The target is a bacterial VapC family toxin from a type II toxin-antitoxin system, possibly a single domain of it: MNRVVLLDTGIIGLITNPKRAPESLACNCWLQTLIKAGIRVILPEIADYEVRRELLRANKIKGIKRLDELANSIEYLAITTDAMRKAALFWAQARQQGQII

The starting binder is a 122-residue nanobody: QLQLVESGGGLVQAGGSLRLSCTASGFGLRMGWFRQGPGKEREFVASIAWLTGRTYYADSVKGRFTISRDNAKNTLYLQMNSLKSEDTAVYYCATPALLVVDYDDPDEYDYWGKGTRVTVSS

Backbone model:
């Protein structure tokens, strides 16, 4: 229970996609394996905002509903000074180690 | 592959109680219970968001049925109290492959157990 995965906008886009495309199915399967392994999967509020803005802009009503369900289904990292500083650290670490998807 | 196995069904008198279990080889973000009575389509009973524990119930079972989960045992439960003859059905646990919005729509669920039969006698 000591590993943390912060979802980025690309991954959130695949998770919330209503179509049964192979990429979306694989991404959902990957998410389930993280949960089964006890890894903390976190939705950062800034990523929620970025995806939500695009879904609203494109009038993707089903996508918005799915994003709401995701936000209610996993741990949510609200915007605070401490949270934003932690998110910056995690992003820097991930880029130094390559993308974790 | 994800496998779901229900157990705990049986014959019970009206007004009685029964607890169903569903063991799973993995978990989705949502798990649900559905039922199918004779000559009917599958209908929603209850669902639970796995990580948060948030629950939803069909109006016909609110106050009588309780969905819950035990992370340590990888088990989903449905506690059924004050059973009525109209609760007679095959009960299924299910989980979607994708993030679902319509938690009460069986077409949104991709993995299903074989079901366990509950018969409520008068």
């Amino acid at each position: 229970m000591n590993r943390v995965v912060l979802l980025d906008t690309g991954i959130i886009g695949l998770i919330t996609n209503p179509k049964r495309a192979p990429e979306s199915l694989a991404c959902n399967c990957w998410l389930q394996t993280l949960i089964k392994a006890g890894i903390r999967v976190i939705l950062p509020e800034i990523a929620d905002y970025e995806v939500r803005r695009e879904l609203l802009r494109a009038n993707k009503i089903k996508g918005i509903k799915r994003l709401d369900e995701l936000a209610n289904s996993i741990e949510y990292l609200a915007i605070t000074t401490d949270a934003m500083r932690k998110a910056a650290l995690f992003w820097a670490q991930a880029r130094q180690q390559g993308q974790i998807i | 592959q994800l496998q779901l196995v229900e157990s705990g069904g049986g014959l019970v008198q009206a007004g009685g109680s029964l607890r169903l279990s569903c063991t799973a080889s993995g978990f989705g973000l949502r798990m649900g219970w559905f039922r199918q009575g004779p000559g009917k389509e599958r209908e929603f009973v209850a669902s639970i968001a796995w990580l948060t524990g948030r629950t939803y119930y069909a109006d016909s079972v609110k106050g009588r049925f309780t969905i819950s989960r035990d992370n340590a045992k990888n088990t989903l439960y449905l506690q059924m109290n004050s059973l009525k003859s109209e609760d007679t059905a095959v009960y299924y646990c299910a989980t979607p492959a994708l993030l679902v919005v319509d938690y009460d729509d069986p077409d949104e669920y991709d993995y299903w157990g074989k079901g366990t039969r509950v018969t409520v006698s008068s």

The site is largely helical. Target residues Ile15, Leu25, Leu31, Ile35 and Leu70 provide hydrophobic surface, accompanied by basic Lys19, Arg20, Lys62, Lys65 and Arg66, acidic Glu69, and polar Asn28, Asn72 and Ser73. Numbering is sequential along each chain and follows no antibody scheme.

All structures and outcomes here are computed predictions, and no affinity has been measured. Each variant makes one replacement in the template, the best binder so far.

## Val100→Pro

The predicted interface with Val100→Pro is likely better than that of the starting design. Valine only grazes target Glu69, whereas proline packs against it. Binder Arg30, Ala49 and Thr52 also gain packing against target Glu69, Ser73 and Ile74, respectively, although binder Glu108 loses its salt bridge to target Arg66. Proline restricts the backbone and may hold the loop in a shape that suits the site. This variant becomes the template.

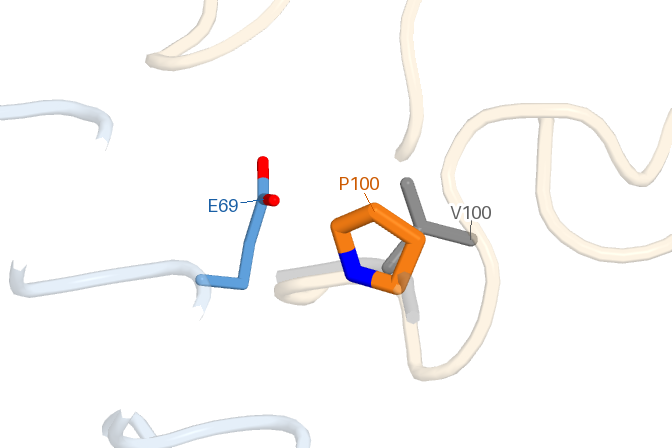
Val100→Pro beside target Glu69, with the old side chain in gray, the new one in orange and the target in blue. Throughout, dashed lines are the polar contacts of just the one model drawn; some don't hold up in repeat predictions, and the text doesn't count them.

## Leu98→Thr

According to the model, Leu98→Thr likely enhances binding. Threonine keeps leucine's contacts with target Leu25 and Asn28, and exchanges Arg20 and Ser24 for Lys19. Binder Glu108 gains a salt bridge and a backbone hydrogen bond to that lysine, and binder Asp102 pairs with target Lys65. Meanwhile, binder Trp50 leaves target Ile35, and binder Leu99 loses a backbone hydrogen bond to target Arg66. A smaller residue may let the loop settle nearer the lysines. The replacement is carried forward.

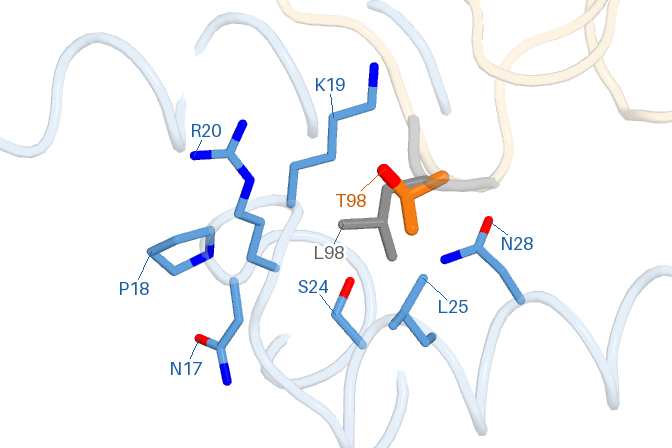
Leu98→Thr among target residues including Lys19, Arg20, Ser24, Leu25 and Asn28.

## Ala49→Leu

In predicted binding, the Ala49→Leu variant is greatly improved. Alanine lies against target Ser73, while leucine meets Asn72. Binder Leu29 and Leu51 lose their packing against target Ile74, as does binder Arg30 against target Glu69. The longer side chain may fill space beside the target helix, but the contacts alone do not explain so large a gain. Leu49 joins Pro100 and Thr98 in the template.

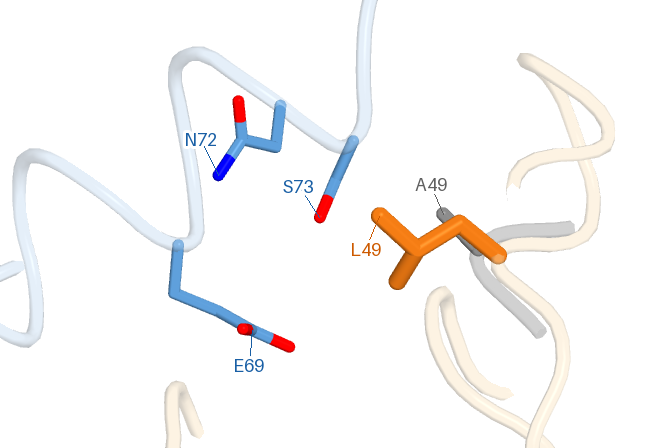
Ala49→Leu with target Glu69, Asn72 and Ser73.

## Thr98→Gly

With Thr98→Gly, the computed interface is likely about as good as the template's. Threonine rests against target Lys19, Leu25 and Asn28, whereas glycine only brushes Lys19 and Asn28. That packing seems dispensable, which suggests that the earlier gain came more from removing leucine than from adding threonine. The template keeps Thr98.

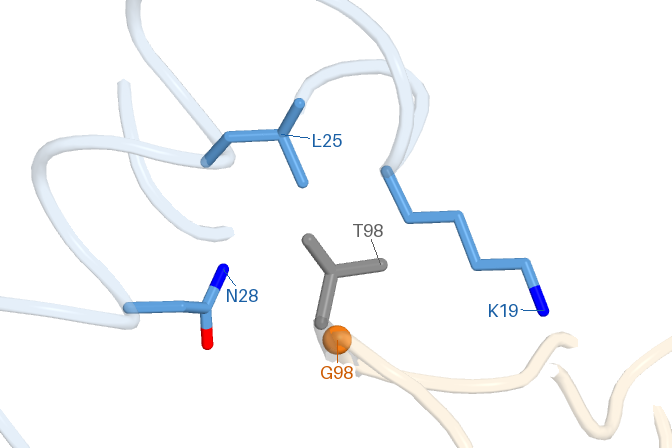
Thr98→Gly with target Lys19, Leu25 and Asn28.

## Asp110→Tyr

The model indicates that Asp110→Tyr likely diminishes binding. Aspartate forms salt bridges with target Lys19 and Arg20, while tyrosine finds no lasting contact. Binder Thr98 also parts from target Asn28, and binder Glu108 loses its backbone hydrogen bond to target Lys19. A neutral ring presumably cannot replace a negative charge beside this basic loop, and Asp110 stays.

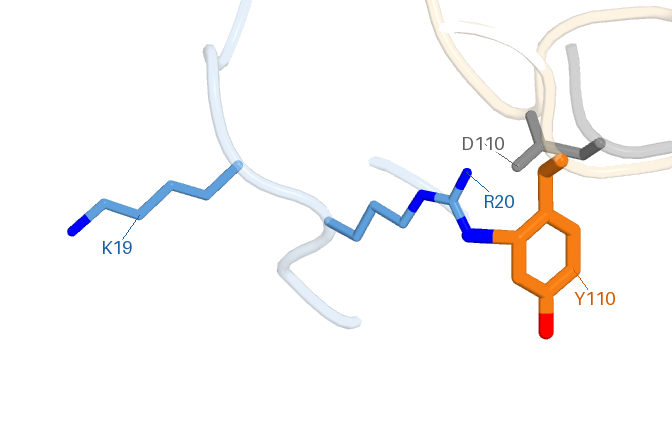
Asp110→Tyr beside target Lys19 and Arg20.

## Leu99→His

Binding of the Leu99→His variant is predicted to be severely impaired. Leucine nestles among target Ile15, Arg66, Glu69 and Leu70, but with histidine the nanobody cannot be placed reliably. The flat, polar ring is probably a poor match for a surface formed by aliphatic residues and the hydrocarbon stems of charged ones. Leu99 is retained.

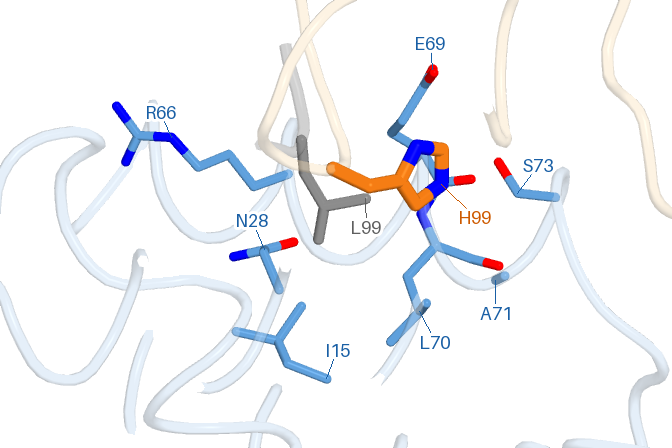
Leu99→His laid onto the template's pose, with target residues including Ile15, Arg66, Glu69 and Leu70.

## Leu99→Glu

The predicted interface for Leu99→Glu is likely far worse than the template's. Leucine's packing gives way to an uncertain binding geometry, so no new contacts can be assigned. Although target Arg66 offers a positive charge, a carboxylate here would probably have to shed water beside target Ile15 and Leu70 and approach the like charge of Glu69. Both replacements point to a need for hydrophobic packing, and leucine remains.

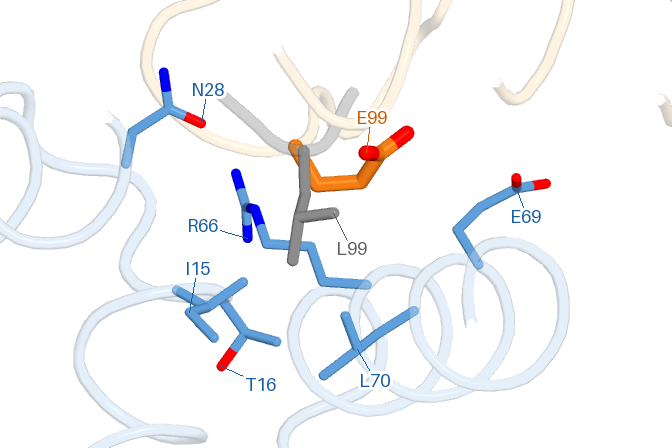
Leu99→Glu among target residues including Ile15, Arg66, Glu69 and Leu70.

## Val101→Ala

Judging from the model, Val101→Ala likely has little effect on binding. Alanine keeps valine's contacts with target Lys62 and Lys65 but loses Arg66, while binder Phe27 gains packing against target Lys36. Either the lost contact matters little or the new one offsets it. The template keeps Val101.

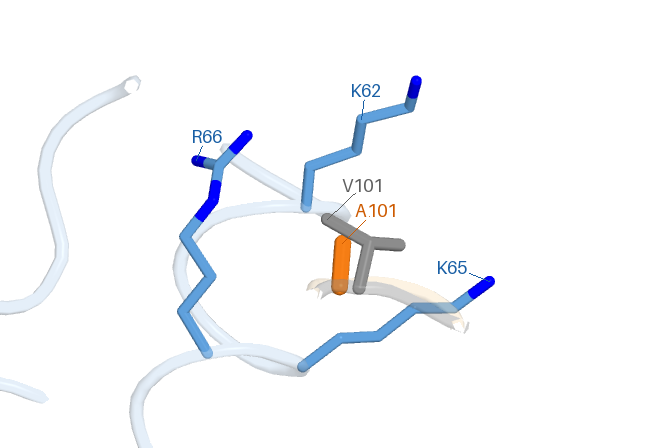
Val101→Ala with target Lys62, Lys65 and Arg66.

## Asp102→Phe

In expected binding, the Asp102→Phe variant is essentially unchanged. The salt bridge to target Lys65 is traded for packing against the same residue. Lysine has both a charged tip and a hydrocarbon stem, so the two interactions may be of similar value. The replacement is not adopted.

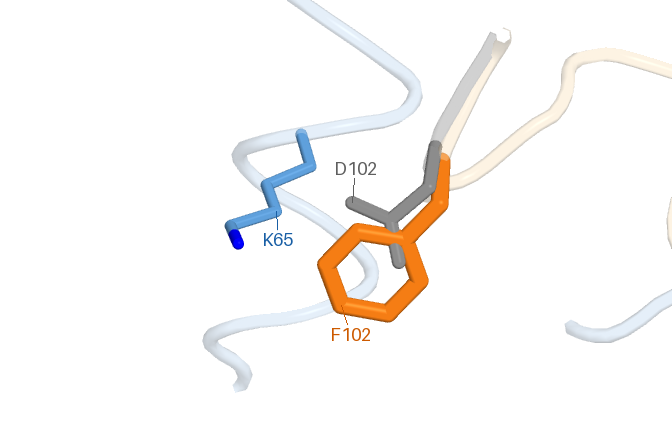
Asp102→Phe beside target Lys65.

## Leu51→Trp

The modelled interface for Leu51→Trp is likely on a par with the template's. Both side chains lean against target Ile35, and the larger ring acquires no further partner. The position appears to accept extra hydrophobic bulk without profiting from it, and Leu51 stays.

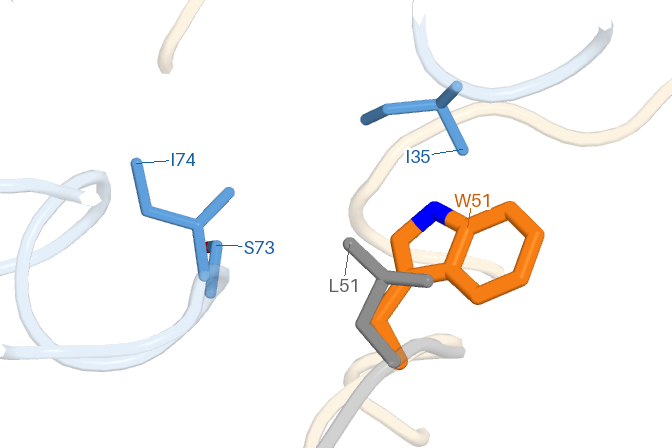
Leu51→Trp with target Ile35, Ser73 and Ile74.

## Pro100→Tyr

By the model's account, Pro100→Tyr likely weakens binding sharply. Proline sits against target Glu69, whereas the tyrosine variant has no dependable placement on the target. Since valine was accommodated here, the bulk of the ring is a plausible cause, perhaps compounded by a less constrained backbone. Pro100 is kept.

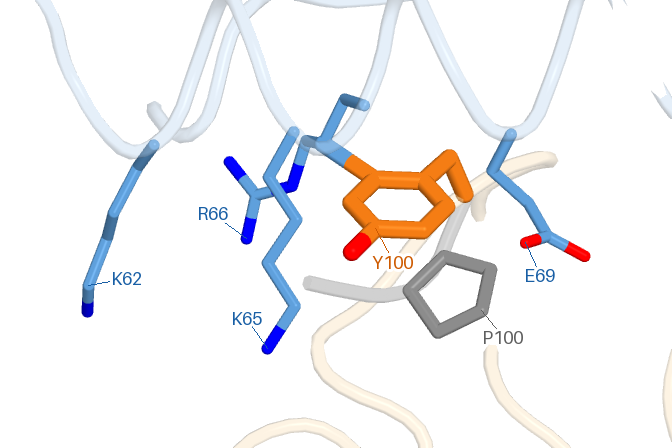
Pro100→Tyr with target Lys62, Lys65, Arg66 and Glu69.

## Phe27→Asn

Predicted binding of the Phe27→Asn variant is about the same as the template's. Phenylalanine only skims target Gln32, and asparagine makes no persistent contact. There seems to be little interaction to lose at this edge of the interface. The template is unchanged.

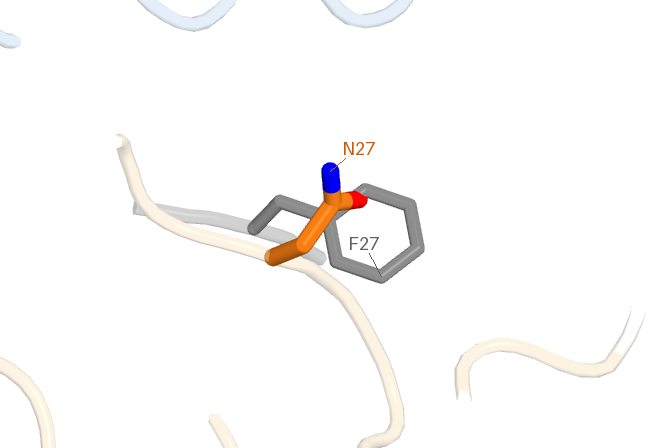
Phe27→Asn, with no target residue near enough to be drawn.

## Asp102→Glu

For Asp102→Glu, the computed interface is likely equivalent to the template's. Glutamate preserves the salt bridge to target Lys65, whose flexibility presumably absorbs the added methylene group. Asp102 remains.

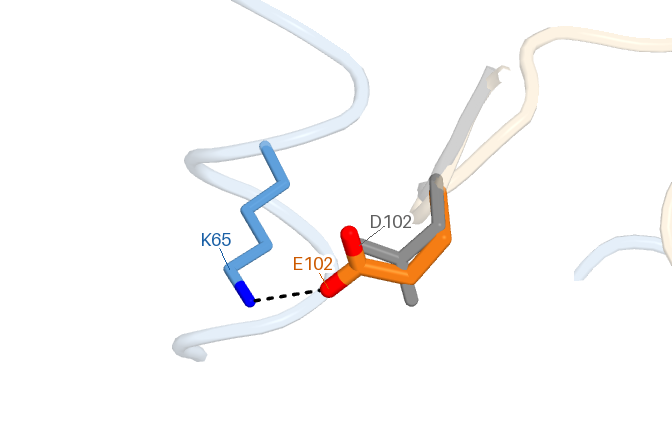
Asp102→Glu beside target Lys65.

## Phe27→Tyr

The model suggests that Phe27→Tyr likely leaves binding much as it is. Either ring makes only glancing contact with target Gln32, and the added hydroxyl finds no partner on the target. As with asparagine, the result fits a peripheral position, and Phe27 is retained.

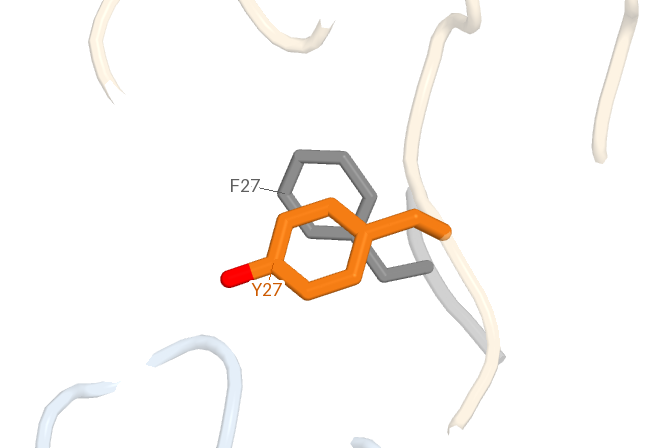
Phe27→Tyr, with no target residue close enough to appear.

## Tyr109→Glu

In modelled binding, the Tyr109→Glu variant is greatly impaired. Tyrosine hardly reaches target Lys19, yet with glutamate no convincing complex emerges. So slight a contact does not explain the loss. The ring may instead support the binding loop from within the nanobody, or another acid between binder Glu108 and Asp110 may distort it. Tyr109 stays.

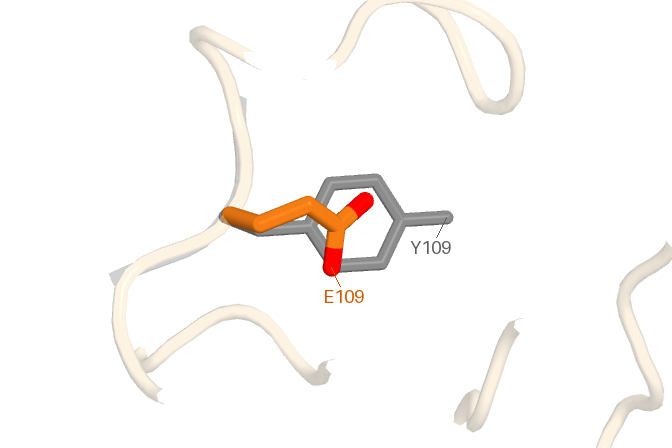
Tyr109→Glu, with no target residue within drawing range.

## Asp110→Phe

The predicted interface with Asp110→Phe is likely worse than the template's. The salt bridges to target Lys19 and Arg20 disappear, phenylalanine makes no stable contact in return, and binder Glu108 again loses its backbone hydrogen bond to target Lys19. The agreement with tyrosine suggests that the missing charge is responsible. Asp110 is kept.

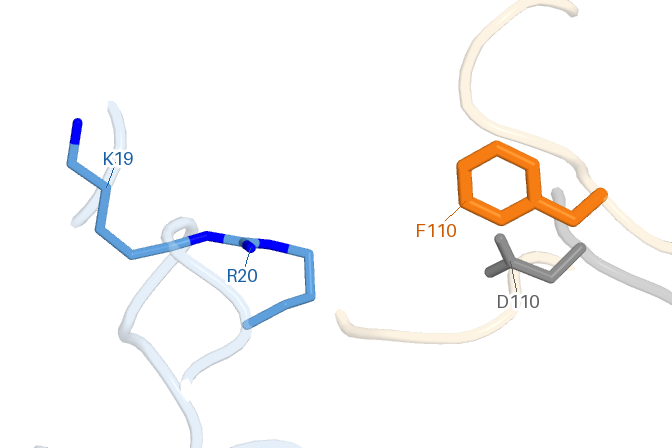
Asp110→Phe beside target Lys19 and Arg20.

## The resulting design

The best design combines Ala49→Leu, Leu98→Thr and Val100→Pro. It is predicted to bind far better than the starting nanobody, with moderate confidence in the modelled interface.

Its sequence is: QLQLVESGGGLVQAGGSLRLSCTASGFGLRMGWFRQGPGKEREFVASILWLTGRTYYADSVKGRFTISRDNAKNTLYLQMNSLKSEDTAVYYCATPATLPVDYDDPDEYDYWGKGTRVTVSS

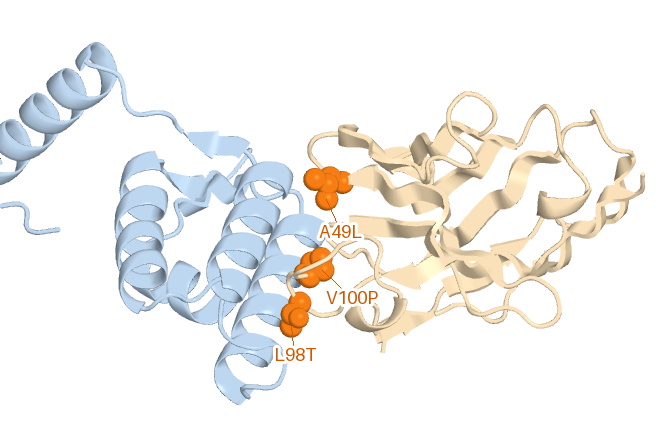
The whole final complex, with the target in pale blue, the binder in pale orange, and binder Leu49, Thr98 and Pro100 as orange spheres.

The predictions favor a hydrophobic anchor flanked by complementary charges. Binder Leu99 supplies the anchor against target Ile15, Arg66, Glu69 and Leu70, best accompanied by a small residue at 98 and proline at 100. On one side, binder Asp110 and Glu108 engage the target's basic Lys19–Arg20 loop. On the other, leucine is strongly preferred to alanine at binder position 49, beside target Asn72. Binder Thr52 and Arg54 hydrogen-bond to that asparagine, and binder Arg30 pairs with target Glu69, though no variant tests these three.

Binder positions 27, 51, 101 and 102 tolerate the replacements tried without predicted gain. The predictions argue against polar or charged residues at 99, a bulky ring at 100, an aromatic residue in place of the acid at 110, and an acid in place of Tyr109, even though that tyrosine scarcely meets the target.